The target is a hemerythrin domain-containing protein from Pseudomonadota.

Target sequence: MSNSPNDVSRRAAFASLGLVGAAAALTLPGCAKSKEDKEKTPEVSATEDLMREHGVLRRLLIVYRETAAVIRREPKTFDLAALASAADLFRTFGESYHEKGLEEAHVFPMVLKAGGPAAGLIDTLIAQHGRGRQINDYVIARTKAPSLGDGEPVAAALESFARMYEAHAALEDTVVFQAWKAAIGDKGLAEWSEKFEDIEHDTFKGDGFDLALQQVGAIEQRLGLADLSRYTAPPPAA

Starting minibinder: MAKYNPEEKMSLPLDEPKEYARLENRAREEEGLTDRAEIVAYIKEHSGLSDEAVERIARVRRAFIEQWEESQAQ

Predicted complex (target, then binder):
């Protein structure tokens, strides 16, 4: 059902201009988002969207590392179905949507076209996407049997994937996405923020980020990984 | 196949694209070149890559950009 949402709520667009004229220099953050402005403004900018999606993927990398440790420590009792769910989420949200639908389809071509140091990373980043898909193909296939048998190859693959992807996402966040934002400018960022929202809704028929958060949260709860305090580092040696 | 070894599979053939990228950046930043054909000629002159490898990488990069540009013209 599409949709014309309620037309009355779309007409009220002057809240940012109303009685705040005397304080206009302060930009009035609480008044900048009337219902009309909200309907025409994406919830997050394109770069914030890309980077918060990396947040979901980083939580999956923690799942991979913790699972590798469990495979090595207790290979007969680790939760094979939870690993399958994690790899499947990486396949759909990470690889099909974030990597192919956003980065390879749009961000990477524009960065490569603009040139400069960030463009020099693009070939490597694309190759790492391909290697990651190969590794997740392997993991998914191994979870279809009743057990792993010798689990060490899977544990090593999970750790190698996590090591690669942490470096990958960090350089995207700090170098590639920043170069992209600079290359497209403020107007371009606004346009691509809307386009990314459209892509997300086309892909997931809803809020893809919220759906992915629910899924990674469920995997974490199932594995006993949801309590942040479990990751507290021990005190340093005295 | 019983064992996947990521270290054995990490040797992607990235050396050629990396050398290409290094020289393209130098052509733009140090030599001030902006024309695609001049940049490719510069890379052929200054790299240890074969002309065929340079041409292949240039074509793949150009096709990637052009595919994106075509998708935006619609």
């Amino acid at each position: 059902m599409s949709n014309s949402p309620n037309d009355v709520s779309r007409r009220a667009a002057f809240a940012s201009l109303g009685l705040v004229g005397a304080a206009a220099a302060l930009t009035l953050p609480g008044c900048a988002k009337s219902k009309e402005d909200k309907e025409k403004t994406p919830e997050v900018s394109a770069t914030e969207d890309l980077m918060r999606e990396h947040g979901v993927l980083r939580r999956l990398l923690i799942v991979y590392r913790e699972t590798a440790a469990v495979i090595r420590r207790e290979p007969k009792t680790f939760d094979l179905a939870a690993l399958a769910s994690a790899a499947d989420l990486f396949r759909t949200f990470g690889e099909s949507y974030h990597e192919k639908g956003l980065e390879e389809a749009h961000v990477f071509p524009m960065v490569l076209k603009a040139g400069g140091p960030a463009a020099g990373l693009i070939d490597t980043l694309i190759a790492q996407h391909g290697r990651g898909r190969q590794i997740n193909d392997y993991v998914i296939a191994r979870t279809k049997a009743p057990s792993l048998g010798d689990g060490e190859p899977v544990a090593a693959a999970l750790e190698s994937f996590a090591r690669m992807y942490e470096a990958h996402a960090a350089l995207e966040d700090t170098v590639v996405f920043q170069a992209w934002k600079a290359a497209i400018g403020d107007k371009g960022l606004a346009e691509w923020s809307e386009k990314f929202e459209d892509i997300e809704h086309d892909t997931f028929k809803g809020d893809g980020f919220d759906l992915a958060l629910q899924q990674v949260g469920a995997i974490e709860q199932r594995l006993g990984l949801a309590d942040l305090s479990r990751y507290t580092a021990p005190p340093p040696a005295a | 196949m019983a064992k996947y070894n990521p270290e054995e599979k990490m040797s992607l053939p990235l050396d050629e694209p990396k050398e290409y990228a290094r020289l393209e950046n130098r052509a733009r930043e140090e030599e001030g070149l902006t024309d695609r054909a001049e940049i490719v000629a510069y890379i052929k002159e200054h790299s240890g890559l074969s002309d065929e490898a340079v041409e292949r990488i240039a074509r793949v990069r150009r096709a990637f950009i052009e595919q994106w540009e075509e998708s935006q013209a619609q």

All structures and binding effects described here were predicted by computation, and none was measured in a lab.

## Variant 1: I65Y

I65, in the binder's helix 4, packed against target L112 and K113. Versus the template (the best design so far, here the starting one), I65Y was predicted to be a much weaker binder. The variant had no reliable bound pose. A tyrosine ring may have been too bulky for the space isoleucine filled.

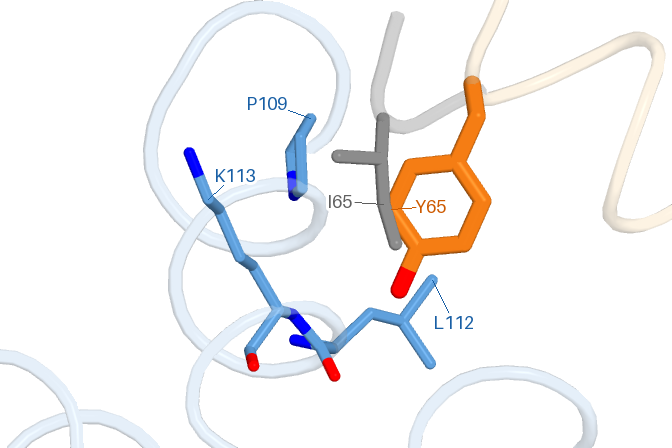
I65Y beside target P109, L112 and K113, with the old side chain gray, the new one orange and target residues blue. Throughout, dashed lines are the polar contacts of just the one model drawn; only those that persist from model to model count as bonds in the text.

## Variant 2: K3F + Q72Y

Binder K3 sat in a loop without lasting target contact, while Q72 in helix 4 rested on target W192. The computed call was much worse. No dependable complex emerged, so there were no contacts to show which aromatic substitution caused the trouble.

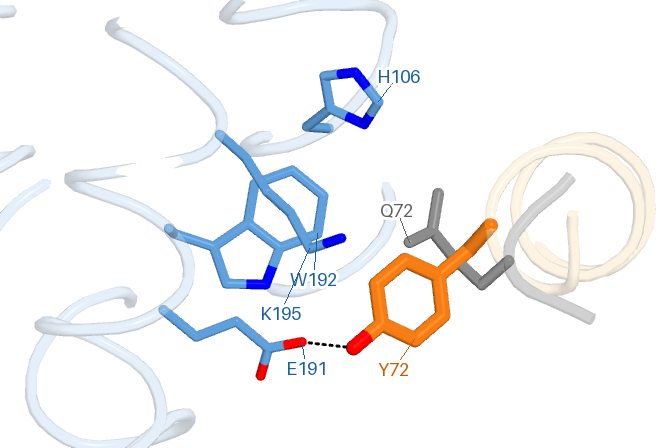
Q72Y with target H106, E191, W192 and K195.

## Variant 3: E69T

Binder E69, in helix 4, formed a salt bridge with target K113. Against this target, E69T was modelled as a far poorer binder than the template, and its placement was uncertain. Threonine is short, uncharged and less suited to helices, so losing the charge pair was a likely cause.

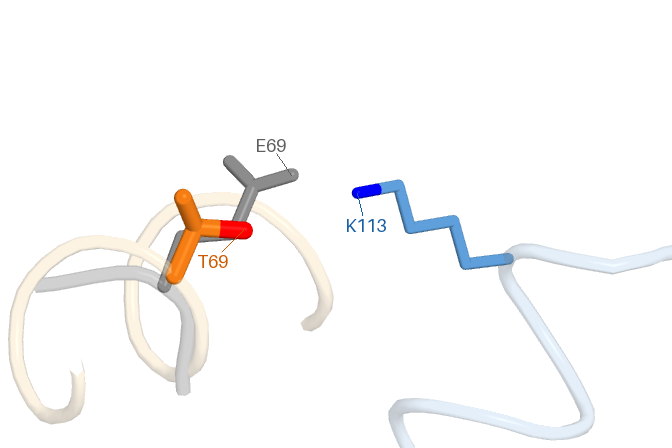
E69T next to target K113.

## Variant 4: F64L + I65T + W68F

In the binder's helix 4, F64 touched target F108, P109 and I126, and I65 touched L112 and K113. Binder W68 lay on target P109 and M110 and hydrogen-bonded to H106. Compared with the template, predicted binding was far weaker, with no convincing pose. The substitutions together reduced hydrophobic surface and removed the indole's hydrogen-bond donor, but their individual costs could not be separated.

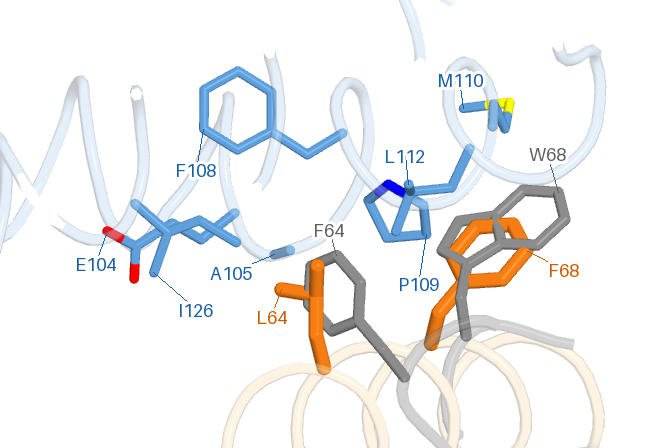
F64L and W68F among target E104, F108, P109, M110, L112 and I126.

## Variant 5: K3R + P17Y + E69S

Binder K3 had no regular partner, P17 in helix 2 packed against target D123, and E69 paired with target K113. The prediction came out much worse, and the binder found no well-defined position. As with E69T, the carboxylate facing K113 was gone, which might have sufficed, although the other substitutions could have contributed.

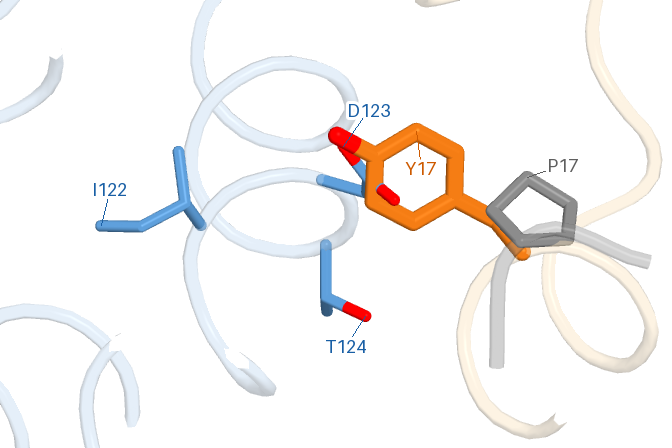
P17Y, overlaid on the template's pose, near target I122, D123 and T124.

## Variant 6: L12N

Binder L12, a loop residue, lay against target A127 and R131. On this target, L12N was expected to bind far less well than the template. The model gave no trustworthy pose. Leucine can cover an alanine and the aliphatic stem of an arginine, and the smaller, polar asparagine probably could not replace that packing.

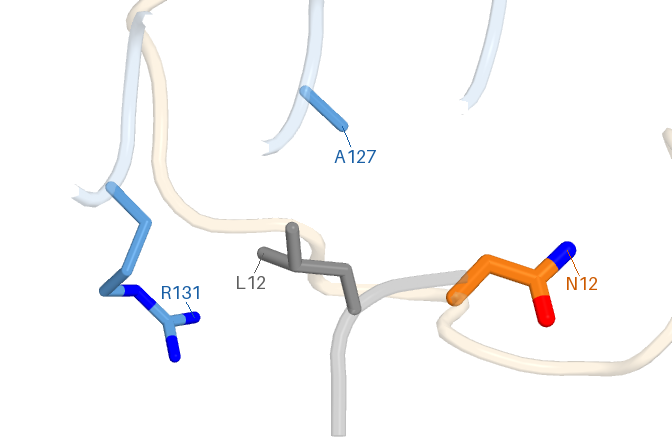
L12N, overlaid on the template's pose, near target A127 and R131.

## Variant 7: P17M

P17 touched target D123 from the binder's helix 2. Relative to the template, P17M was predicted to be the stronger binder, and it became the new template.

M17 still packed on D123, and the new contacts appeared elsewhere: binder K9 gained a salt bridge to target D123 and packing on I126, while binder M10 reached target G130. Replacing the rigid proline may have let the preceding segment settle against the target.

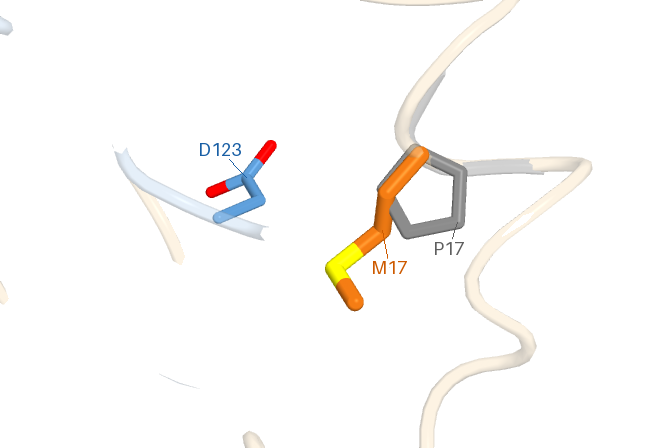
P17M beside target D123.

## Variant 8: K9H + M10K

In the binder's helix 1, K9 packed on target D123 and I126 and made a salt bridge with D123. Binder M10 touched target I126, A127 and G130. The computed verdict was better, and both substitutions were carried forward.

H9 hydrogen-bonded to D123 and stayed on I126. K10 kept the packing on I126 and G130 and added a salt bridge to target E104, despite lying near the positive target R133. The pair plausibly helped by engaging both acidic residues, though neither substitution was tested alone.

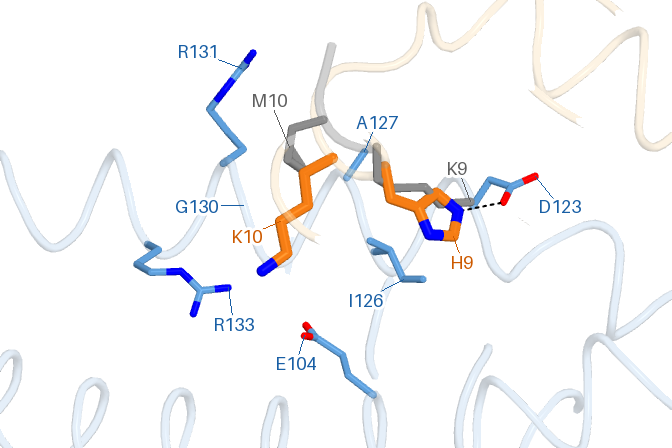
K9H and M10K with target E104, D123, I126, A127, G130 and R133.

## Variant 9: F64M

Binder F64 now sat among target E104, F108, P109, L112 and I126. For this target, F64M was predicted to be about as good a binder as the template, which was retained.

M64 kept E104, P109 and I126 but lost F108 and L112, while binder R61 added packing on target D123. A flexible hydrophobic chain apparently served as well as the ring.

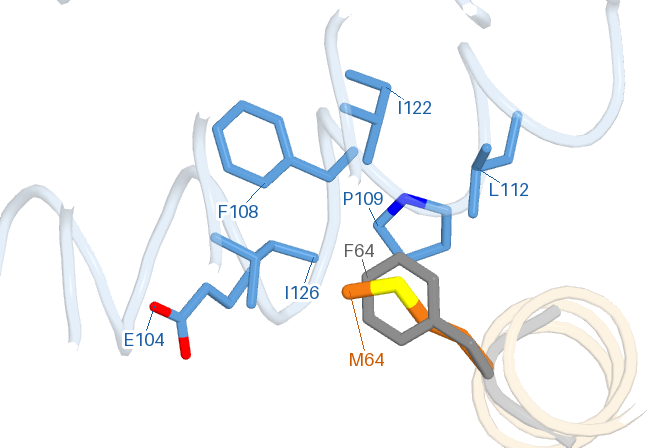
F64M among target E104, F108, P109, L112 and I126.

## Variant 10: L14F + Q72V

Binder L14, in helix 2, only grazed target T124 and A127, and Q72 rested on target W192. Next to the template, the variant was modelled as a roughly equal binder and was not adopted.

F14 packed on T124, A127 and target Q128, V72 stayed on W192, and binder R61 again packed on target D123. The added contact brought no net gain, so either both positions were tolerant or the effects cancelled.

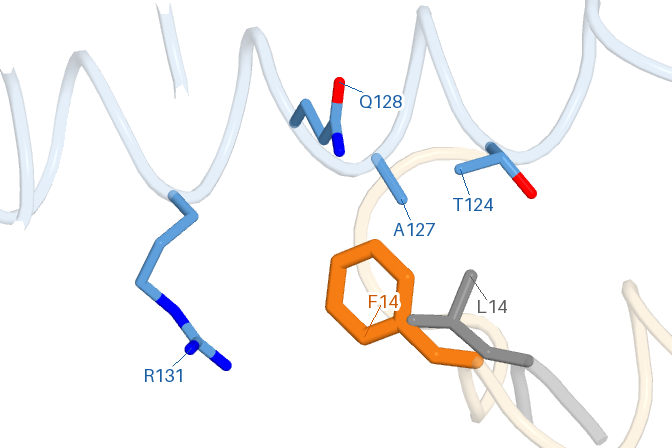
L14F near target T124, A127, Q128 and R131.

## Variant 11: F64H + E69Y

Binder F64 occupied the mostly hydrophobic patch around target F108, P109 and I126, and E69 paired with target K113. The predicted call was worse.

H64 hydrogen-bonded to the backbone of target E104 and touched P109 and L112, but lost F108 and I126. Y69 merely packed on K113. Binder R28, R61 and W68 gained contacts with target G115, A119 and W192, respectively, but these apparently did not offset a more polar position 64, the missing salt bridge, or both.

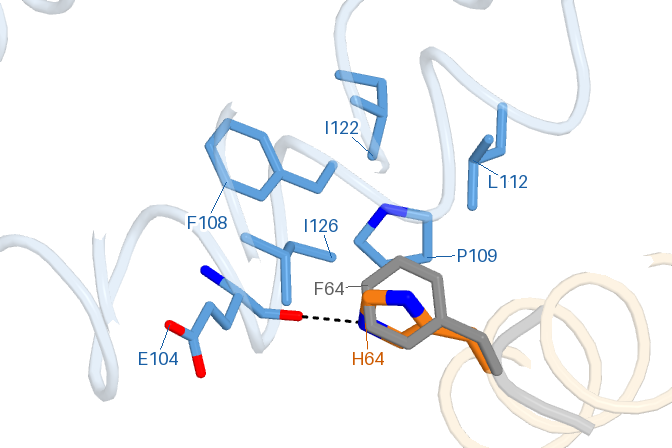
F64H among target E104, F108, P109, L112 and I126.

## Variant 12: Y4W + A21D + R61A

Binder Y4, in a loop, brushed target I126, and A21 in helix 2 packed on target G120. R61, in the binder's helix 4, touched target L112 and formed a salt bridge with D123. Predicted binding fell far below the template's, and no credible pose was found. Removing a positive partner of D123 while placing an acid nearby could have been the problem, but no substitution was isolated.

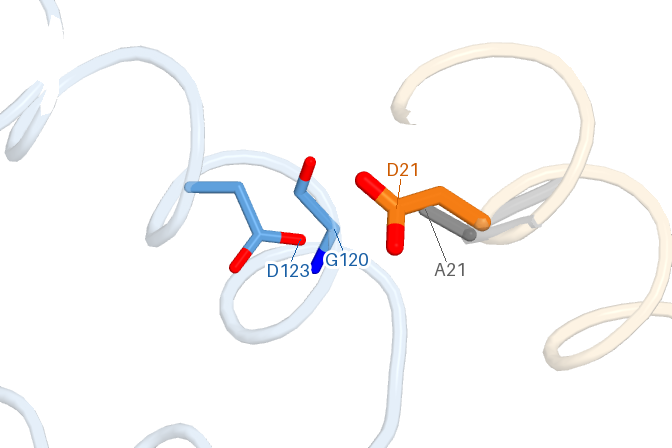
A21D, overlaid on the template's pose, near target G120 and D123.

## Variant 13: L14G

Binder L14 made only slight contact with target T124 and A127. Versus the template, L14G was computed to bind about equally well, and leucine was kept. G14 had no persistent target contact, suggesting that this side chain contributed little in this template.

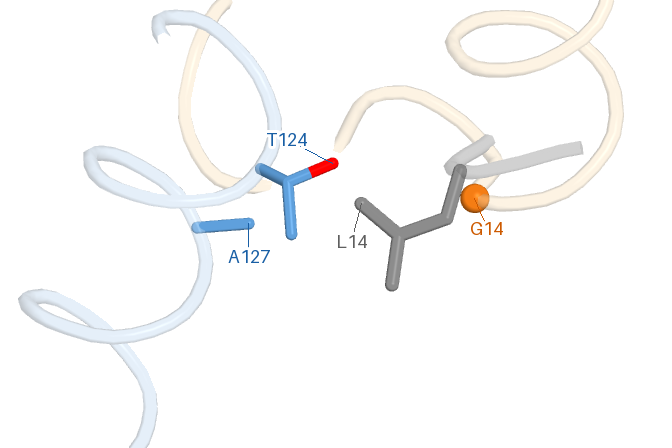
L14G beside target T124 and A127.

## Variant 14: A21L

Binder A21 sat against target G120. The call for A21L was worse predicted binding. L21 still touched G120, and binder R61 gained packing on target D123, so the contacts did not explain the decline. Glycine allows a close approach, and a larger side chain may have strained that fit.

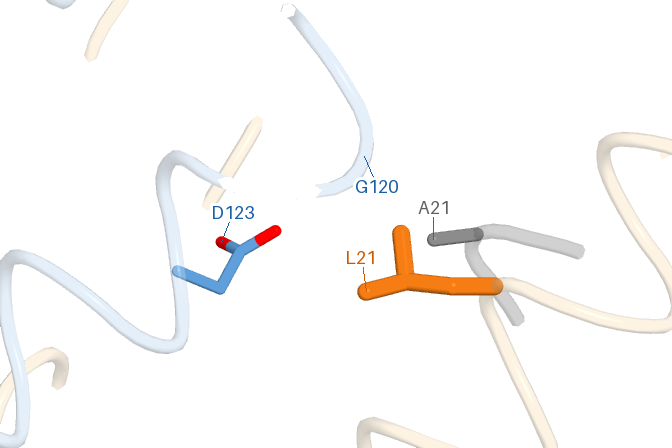
A21L facing target G120 and D123.

## Variant 15: E24F + N25Q + F64M

In the binder's helix 2, E24 had no stable target contact and N25 skimmed target G116 and P117. Binder F64 packed on target E104, F108, P109, L112 and I126. Toward this target, the variant was predicted to be a better binder than the template, and all three substitutions were carried forward.

F24 lightly touched target G115, Q25 grazed G115, G116 and P117, and binder R28 now packed on G115. M64 kept E104, P109 and I126. Since F64M alone had been neutral, the gain probably involved the helix 2 substitutions, perhaps by seating that helix against the target's glycine loop.

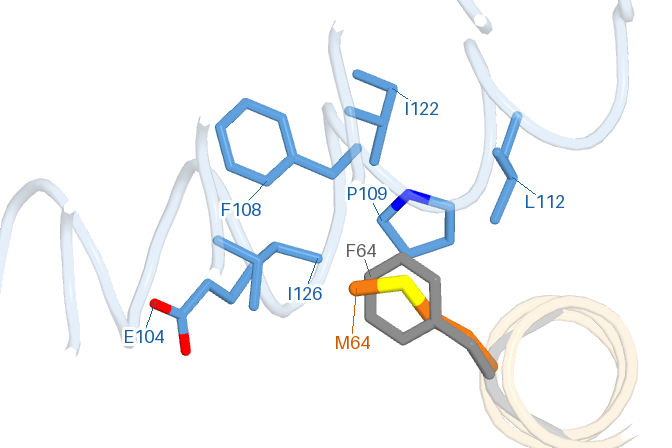
F64M with target E104, F108, P109, L112 and I126.

## Variant 16: L14N + E29D + R61T

Binder L14 now packed on target T124 and A127, and E29 in helix 2 just reached target P117. Binder R61 lay on target L112 and D123, forming a salt bridge with the latter. Beside the template, this variant was expected to bind much more weakly.

N14 hydrogen-bonded to T124, D29 lost contact, and T61 kept only L112. Binder H9 lost its hydrogen bond to D123, and K10 its salt bridge to target E104 and packing on G130, although some new packing appeared. Because position 14 had tolerated glycine, R61T was the likeliest culprit, perhaps by unsettling the polar network around D123.

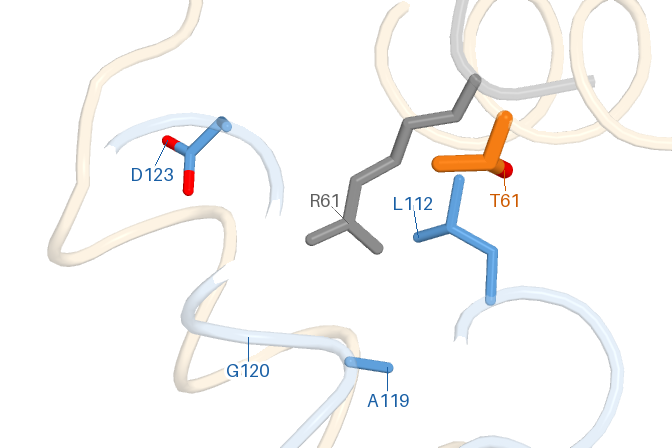
R61T near target L112, A119, G120 and D123.

## Variant 17: F24Q + Q72H

Binder F24 made glancing contact with target G115, and Q72 packed on target W192. The computed outcome was far worse.

Q24 had no consistent contact, H72 remained on W192, and binder L14 lost target T124. These small shifts hardly explained so large a drop. F24 may have mattered more than its contacts suggested, but histidine at 72 could also have been responsible.

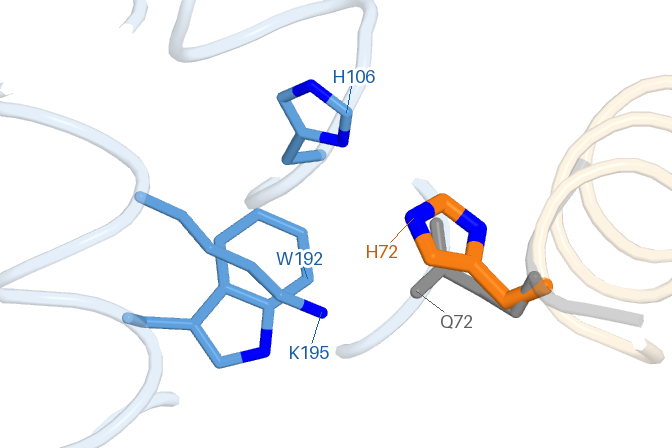
Q72H with target H106, W192 and K195.

## Variant 18: K10P + L14Q + I65V

Binder K10 paired with target E104 and packed on I126 and G130. Binder L14 lay on target T124 and A127, and I65 on L112 and K113. Against the target, the variant was modelled as a much worse binder than the template.

P10 lost all steady target contact, Q14 only brushed T124, and V65 kept isoleucine's partners. K10P was the leading suspect, since proline removed the salt bridge and may have distorted helix 1.

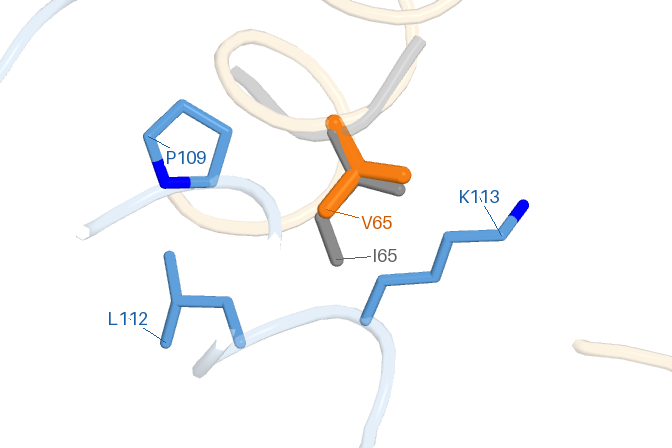
I65V beside target P109, L112 and K113.

## What the predictions favor

The best design was variant 15, carrying K9H + M10K + P17M + E24F + N25Q + F64M. It had a confidently modelled interface and was predicted to bind far better than the start.

Final sequence: MAKYNPEEHKSLPLDEMKEYARLFQRAREEEGLTDRAEIVAYIKEHSGLSDEAVERIARVRRAMIEQWEESQAQ

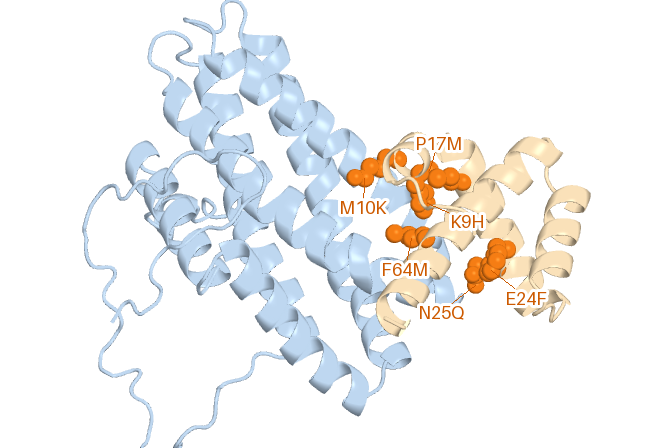
The final complex, with the target pale blue, the binder pale orange and side chains that differ from the start as orange spheres.

The predictions favored complementary charges: binder K10 for target E104, R61 for D123 (supported by a hydrogen bond from H9), and E69 for K113. Every variant that removed one of these three binder charges fared worse, though only E69 was changed alone.

They also favored hydrophobic packing from the binder's helix 4, with methionine or phenylalanine at 64 against target P109 and I126, isoleucine at 65 against L112 and K113, and tryptophan at 68 on P109 and M110. In helix 2, the preferences were methionine over proline at 17 and a small alanine at 21, facing target G120. Binder F24 and Q25 were favored as a pair near target G115, whose backbone accepted a hydrogen bond from binder R28 in the final model. Position 14 appeared tolerant, while the needs of position 72, on target W192, remained unclear.

Besides losing the salt bridges, the changes to avoid were added bulk at 21 or 65, asparagine at 12 (tested only in the starting design) and probably proline at 10.